A nanobody against a VOC family protein

The target is a VOC family protein from the Bacteria candidate phyla, possibly a single domain of it: MYKSFGIHVKVKNIEKSYTFYKKLGFREIFAYGKKSFLTKLEKKTPKVDEKYNGVTFQLGDTKFEIADGHLAVKPETFKKKILSSKISAMIFVESVEDILKICKKNSIKVSVPIKEYHWGTKELVLKDPDGFVLVFIENI

The starting binder is a nanobody of 113 residues: QVQLQESGGGLVQPGGSLRLSCAASGTDVSINVMGWYRQAPGKERELVASIYGPSYINYAESVEGRFTISRDNVKNTLYLQMNSLKPEDTAMYYCRDFDRDSWGQGTQVTVSS

The predicted pose of the binder on its target:
Amino acid sequence: MYKSFGIHVKVKNIEKSYTFYKKLGFREIFAYGKKSFLTKLEKKTPKVDEKYNGVTFQLGDTKFEIADGHLAVKPETFKKKILSSKISAMIFVESVEDILKICKKNSIKVSVPIKEYHWGTKELVLKDPDGFVLVFIENI
Amino acid sequence: QVQLQESGGGLVQPGGSLRLSCAASGTDVSINVMGWYRQAPGKERELVASIYGPSYINYAESVEGRFTISRDNVKNTLYLQMNSLKPEDTAMYYCRDFDRDSWGQGTQVTVSS
């Protein structure tokens, strides 16, 4: 039986990706890496020293982690951009208009503007710095 | 519902030891980022120790070498072993589940001669 679900996103530039997700209001709960990276995070966040940098965010019941390396993964995998939208994250929110306001305030590019769909949602699409597709969804 | 119940606090002399427990329900200490905070009178809560997975453990500089965080995944319980206690360790100690952003009610630790 499954206990939980989470996403691990491989990123090229951990600082750039951290800033992107923090601007979107993702709540950081844990981090690891080099002191040069860790000192840039919230002081309250639990931190451990490690070879590669990573930050775990919590979205509802789901862990959303970004990392710039992993012992079981070849380094070049982290440097490649995501060129297709075959995989996307569905992120249910109270208001896609609030997400759009965040994007405007922080100069975050919107990939697909807010659109209402016949199945009863409003949706807003972003791409993270590595091209990972984020679909923000509000039930109407 | 997440419930975190701390126990094991009390009055102890300087140099003594205490073991705090945090029994958790409605959550899973083996998966979540877990930690202990403390709050002395008139001060803000401060992170004392955290544990995530089998090996990611962090300590505040002021307690490193004296305190040990651990857990029992079968009992779903978080522990804080506190050795070589000092008067400045006097505080209310709180268990936290970071994933759920949930806190226990706290257990008082008083270090006094």

The site spans target strands and loops. Ile29, Phe30, Pro46 and Val48 offer nonpolar surface, while Lys3, Arg27, Lys47, Asp61 and Lys63 supply charge. Residues are numbered sequentially along each chain, not by an antibody scheme. Every structure and binding outcome here is computed, and none is measured.

The first variant combines Y56F and D101W. The binder's Tyr56, in CDR2, lies against target Phe30, Val48 and Glu50, and Asp101, in CDR3, rests on target Arg27. The predicted change in binding from the starting design is a large decrease. No reliable pose emerges, so the lost hydroxyl cannot be weighed against the exchange of an acid for a bulky ring.

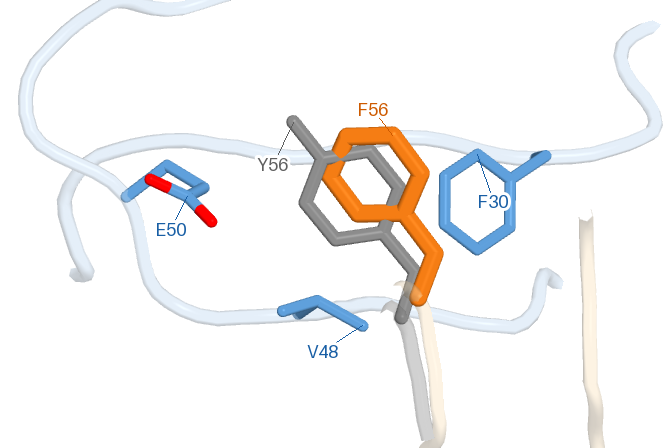
Y56F is shown with target Phe30, Val48 and Glu50, with the old side chain gray, the new one orange and target residues blue. Only one of the repeated predictions is pictured each time, with dashes for its possible hydrogen bonds; the discussion ignores those that don't recur across predictions.

Next come N58E and D99W. Asn58 in CDR2 touches target Lys47. Asp99 in CDR3 forms a salt bridge with target Lys63, leans on Gln58 and hydrogen-bonds through its backbone to Arg27. Carrying both edits, the binder is predicted to bind far worse. Its placement is uncertain. Tryptophan cannot form the salt bridge, a plausible cause, though N58E may contribute.

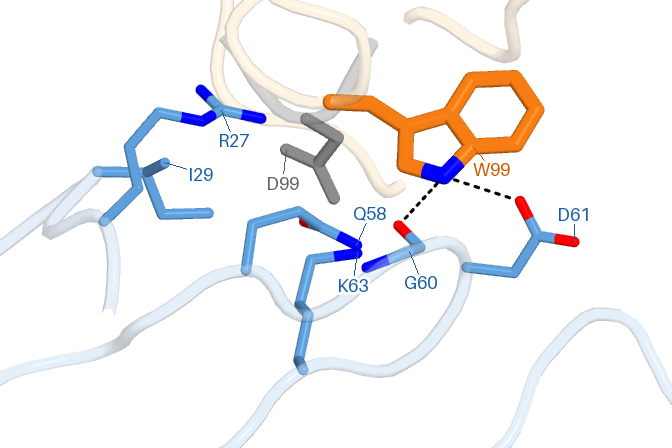
D99W is shown with target Arg27, Gln58, Asp61 and Lys63.

Another variant pairs I31T with R100Y. Ile31 in CDR1 sits against target Lys3 and makes a backbone hydrogen bond to Lys63, while Arg100 in CDR3 forms a salt bridge with target Asp61. Per the model, binding moves downward. With no dependable pose, either the smaller side chain at 31 or the missing charge at 100 could be responsible.

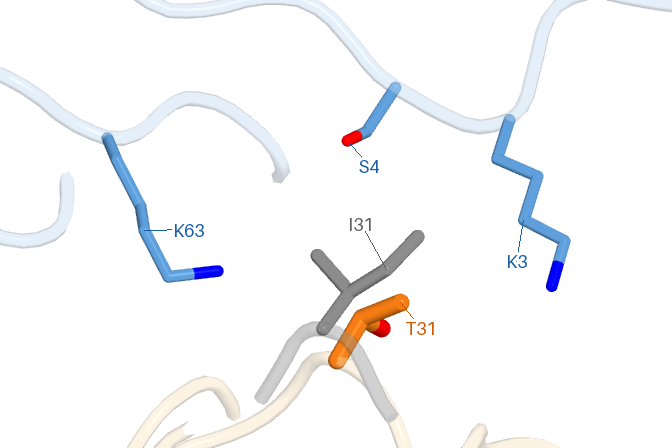
I31T is shown with target Lys3, Ser4 and Lys63.

Y56F returns alongside R100P, altering the ring beside target Phe30 and the arginine paired with target Asp61. The computed effect on binding is a decrease. Again the pose is unresolved. Proline removes a charge and constrains the loop, but its effect cannot be separated from that of Y56F.

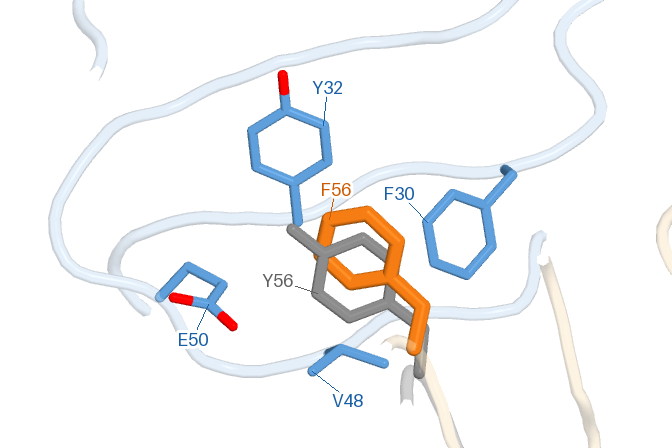
Y56F is shown with target Phe30, Tyr32, Val48 and Glu50.

D28Y and D99E change two binder acids: Asp28 in CDR1, paired with target Lys3, and Asp99, paired with target Lys63. With these edits the binder is expected to bind far worse. The model finds no convincing pose. Tyrosine gives up a charge and glutamate moves one farther from the backbone, and either might upset the pairing. The starting design remains the best design so far.

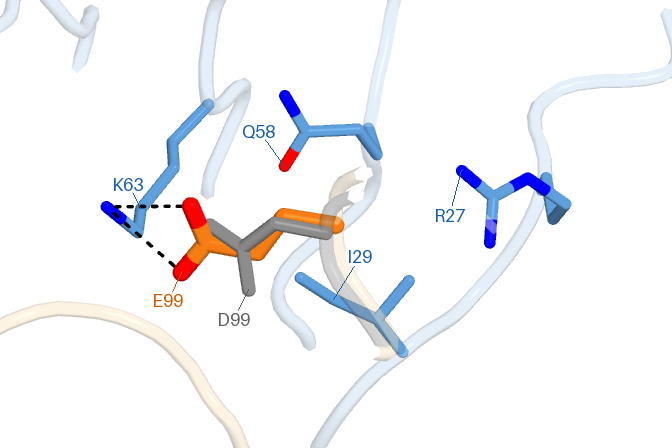
D99E is shown with target Arg27, Ile29, Gln58 and Lys63.

S30E is then combined with I31T. Ser30 in CDR1 only grazes target Lys3, which its neighbor Ile31 contacts along with Lys63. Modelled binding moves neither up nor down, and the edits are not kept. Glu30 gains a salt bridge to Lys3, but Asp28 loses its own. Thr31 hardly reaches either lysine, and the binder's Val33 leaves target Phe30. The gain and the losses appear to cancel.

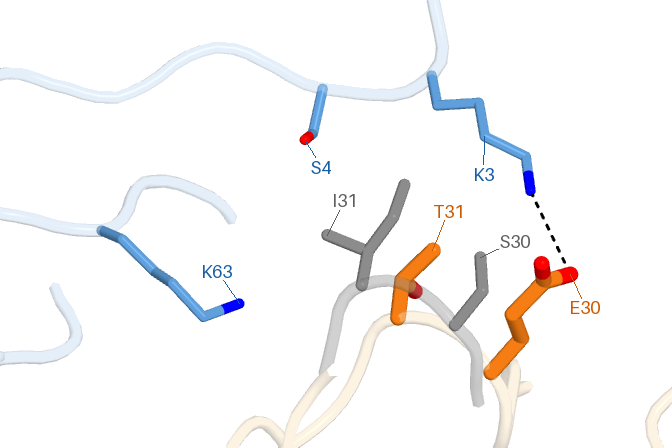
I31T and S30E are shown with target Lys3, Ser4 and Lys63.

The next variant carries S30D and F98L. Ser30 has only its faint contact with target Lys3, whereas Phe98 in CDR3 lies on target Ile29 and Pro46 and makes a backbone hydrogen bond to Arg27. The predicted change in binding is an increase, and this becomes the best design so far. Asp30 forms a salt bridge with Lys3 without displacing Asp28. Leu98 preserves the contacts of phenylalanine, and the binder's framework Tyr37 gains a hydrogen bond to the backbone of target Lys44. Added charge pairing and a closer fit around the smaller leucine are both possible explanations.

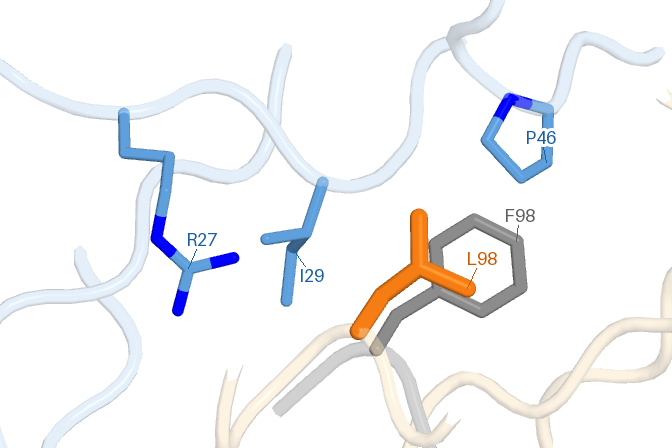
F98L is shown with target Arg27, Ile29 and Pro46.

On that background come Y56R and N58P, replacing the tyrosine against target Phe30, Val48 and Glu50 and the asparagine against Lys47. Carrying them, the binder is predicted to bind better than the best design so far, and both are retained. Arg56 lies along target Phe30 and Tyr32, while Pro58 reaches Phe30, Pro46, Lys47 and Val48. Arginine's flat end suits aromatic neighbors, and proline's compact ring suits a nonpolar patch. The gain probably reflects this repacking, though neither edit is tested alone.

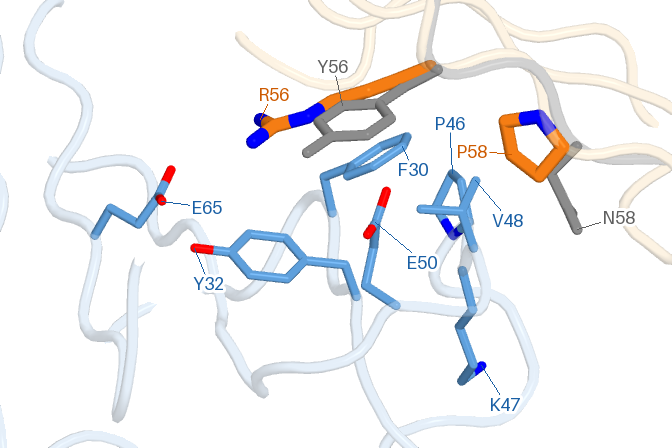
Y56R and N58P are shown with target Phe30, Tyr32, Pro46, Lys47 and Val48.

R96Y is a single edit in CDR3, where the binder's Arg96 sits close to another positive charge, target Arg27. According to the model, binding moves upward, and the edit joins the best design so far. Tyr96 merely brushes target Arg27 and Lys44, while the binder's Tyr37 now settles against Lys44. Since the new ring touches so little, relief of charge repulsion is the likeliest reason, perhaps helped by the framework contact.

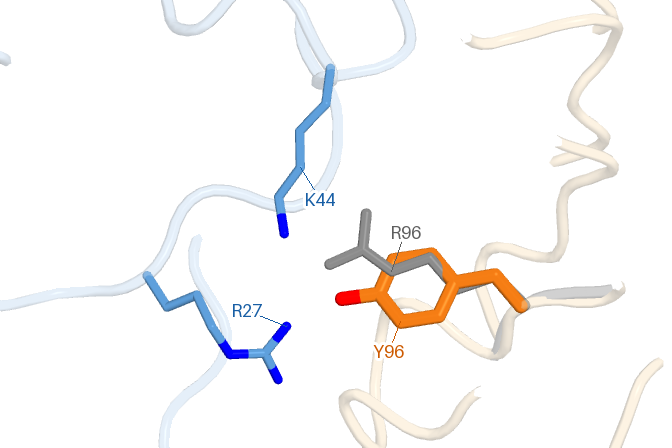
R96Y is shown with target Arg27 and Lys44.

D99V, also alone, replaces the acid that pairs with target Lys63 and touches Arg27 and Gln58. The computed result is a decrease in binding. Val99 keeps the backbone bond to Arg27 and the contact with Gln58, but has no charge to offer Lys63. The binder's Ile31 also loses its bond to that lysine, and Val33 comes off target Phe30. Arg100 regains a salt bridge to target Asp61, which had lapsed in the best design so far, yet this does not compensate. Asp99 appears to help organize the contacts around Lys63.

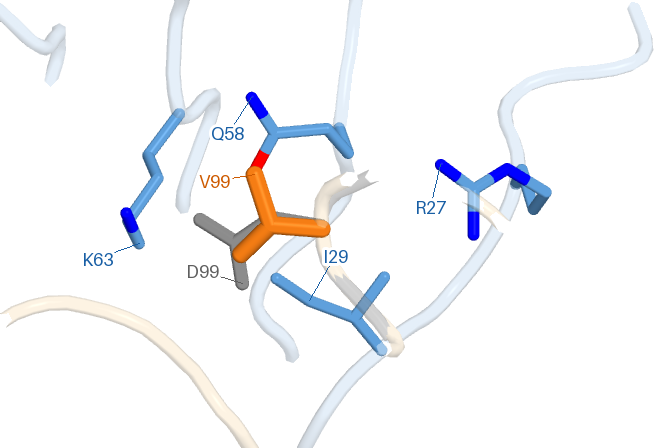
D99V is shown with target Arg27, Ile29, Gln58 and Lys63.

I57T and D99K follow. Ile57 in CDR2 just skims target Val48, and Asp99 is the partner of target Lys63. This variant is expected to bind worse than the best design so far. Thr57 makes no lasting contact. Lys99 keeps the Arg27 and Gln58 contacts and, together with Arg100, forms salt bridges to target Asp61. Pairing with Asp61 seems a poor substitute for pairing with Lys63, although I57T may share the cost.

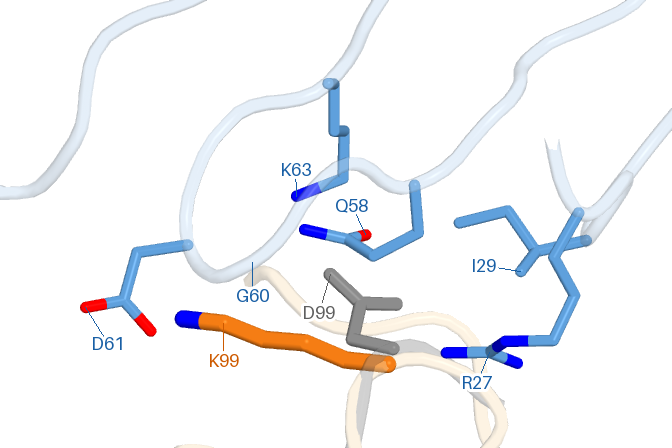
D99K is shown with target Arg27, Gln58, Asp61 and Lys63.

Y52N and I57F both fall in CDR2, where Tyr52 lies against target Phe30 and Lys63 and Ile57 has its light touch on Val48. In the model, binding moves downward. Asn52 still meets Phe30 but no longer Lys63, and Phe57 finds no steady partner. Losing the broad tyrosine ring is the likelier cause, though the edits are not separated.

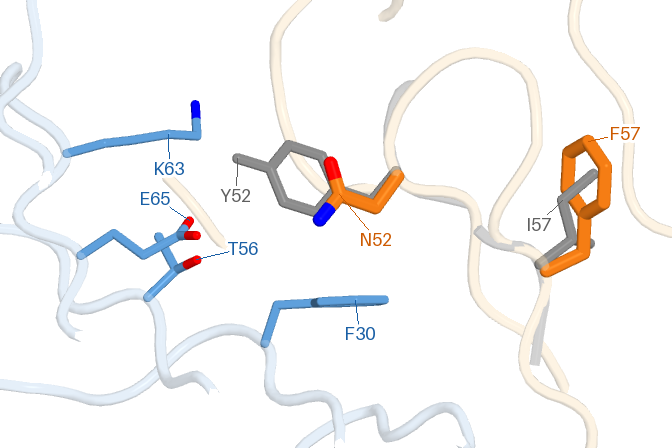
Y52N and I57F are shown with target Phe30, Thr56, Lys63 and Glu65.

S50M lengthens a small CDR2 side chain that sits against target Pro46. The predicted change in binding is a large decrease. No trustworthy pose remains to inspect, but the binder's Leu47, Pro58 and Leu98 also gather around Pro46, so there is probably no room for methionine.

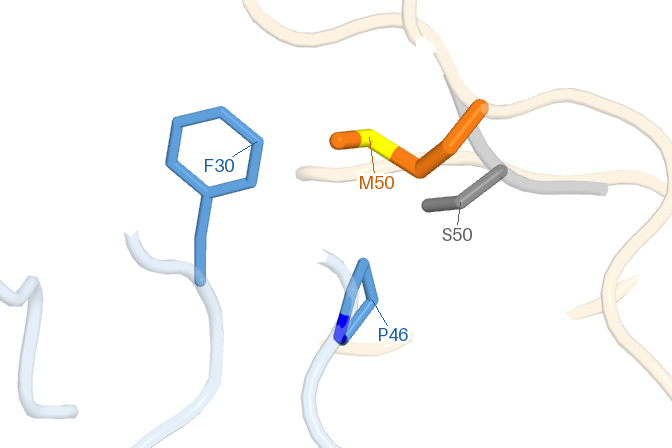
S50M is shown with target Phe30 and Pro46.

R56D and D101G replace the arginine along target Phe30 and Tyr32 and the aspartate against target Arg27. Carrying the pair, the binder is predicted to bind far worse than the best design so far. Its position is again uncertain. A short acid is ill suited to covering aromatic rings, and glycine removes a negative charge beside Arg27, so both edits may hurt.

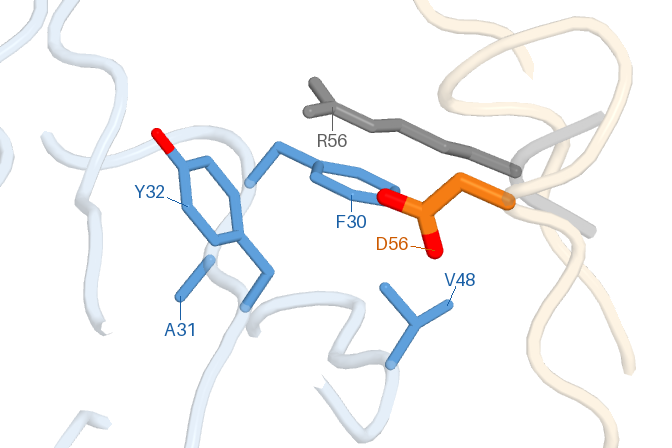
R56D is shown with target Phe30, Ala31, Tyr32 and Val48, with the variant laid onto the earlier design's pose.

D101Q changes only that aspartate against target Arg27. Per the model, binding moves downward. Gln101 keeps the contact and adds a hydrogen bond to Arg27, while the binder's Tyr37 loses its packing against target Lys44. The new bond seems not to repay that loss and the removal of a charge from a positive neighborhood.

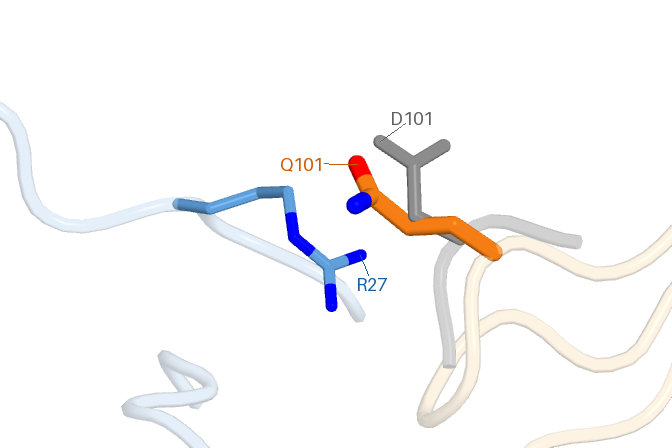
D101Q is shown with target Arg27.

The best design overall carries S30D, Y56R, N58P, R96Y and F98L. It is predicted to bind far better than the starting design, with a confidently modelled interface, and its sequence is: QVQLQESGGGLVQPGGSLRLSCAASGTDVDINVMGWYRQAPGKERELVASIYGPSRIPYAESVEGRFTISRDNVKNTLYLQMNSLKPEDTAMYYCYDLDRDSWGQGTQVTVSS

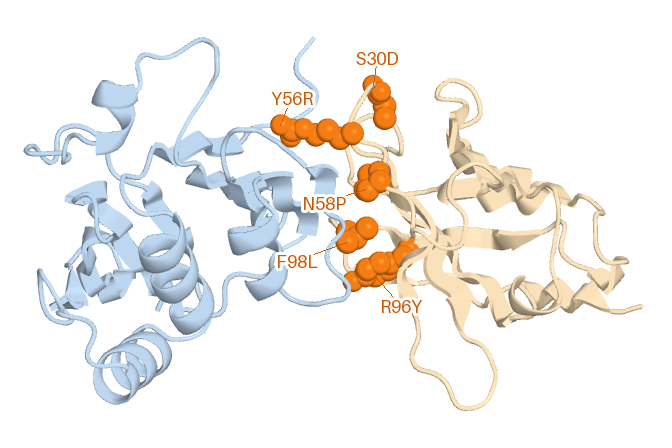
The whole final complex is shown with the target pale blue, the binder pale orange and the side chains that differ from the start as orange spheres.

The predictions favor a binder that meets this target's positive residues with acids: aspartates at 28 and 30 for Lys3, at 99 for Lys63 and at 101 beside Arg27. Single edits support 99 and 101 most directly, and also favor neutral tyrosine over arginine at 96. The backbones of binder residues 98 and 99 hold target Arg27, that of Ile31 holds Lys63, and Tyr37 meets Lys44.

Across target Ile29, Phe30, Tyr32, Pro46 and Val48, the predictions favor close packing by the binder's Val33, Leu47, Tyr52, Arg56, Pro58 and Leu98, with a small serine at 50, although the edits at 52, 56, 58 and 98 are seen only in pairs. They argue against a long side chain at 50, positive charge at 96, loss of the aspartates at 99 and 101, and new polar contacts that come at the expense of existing ones.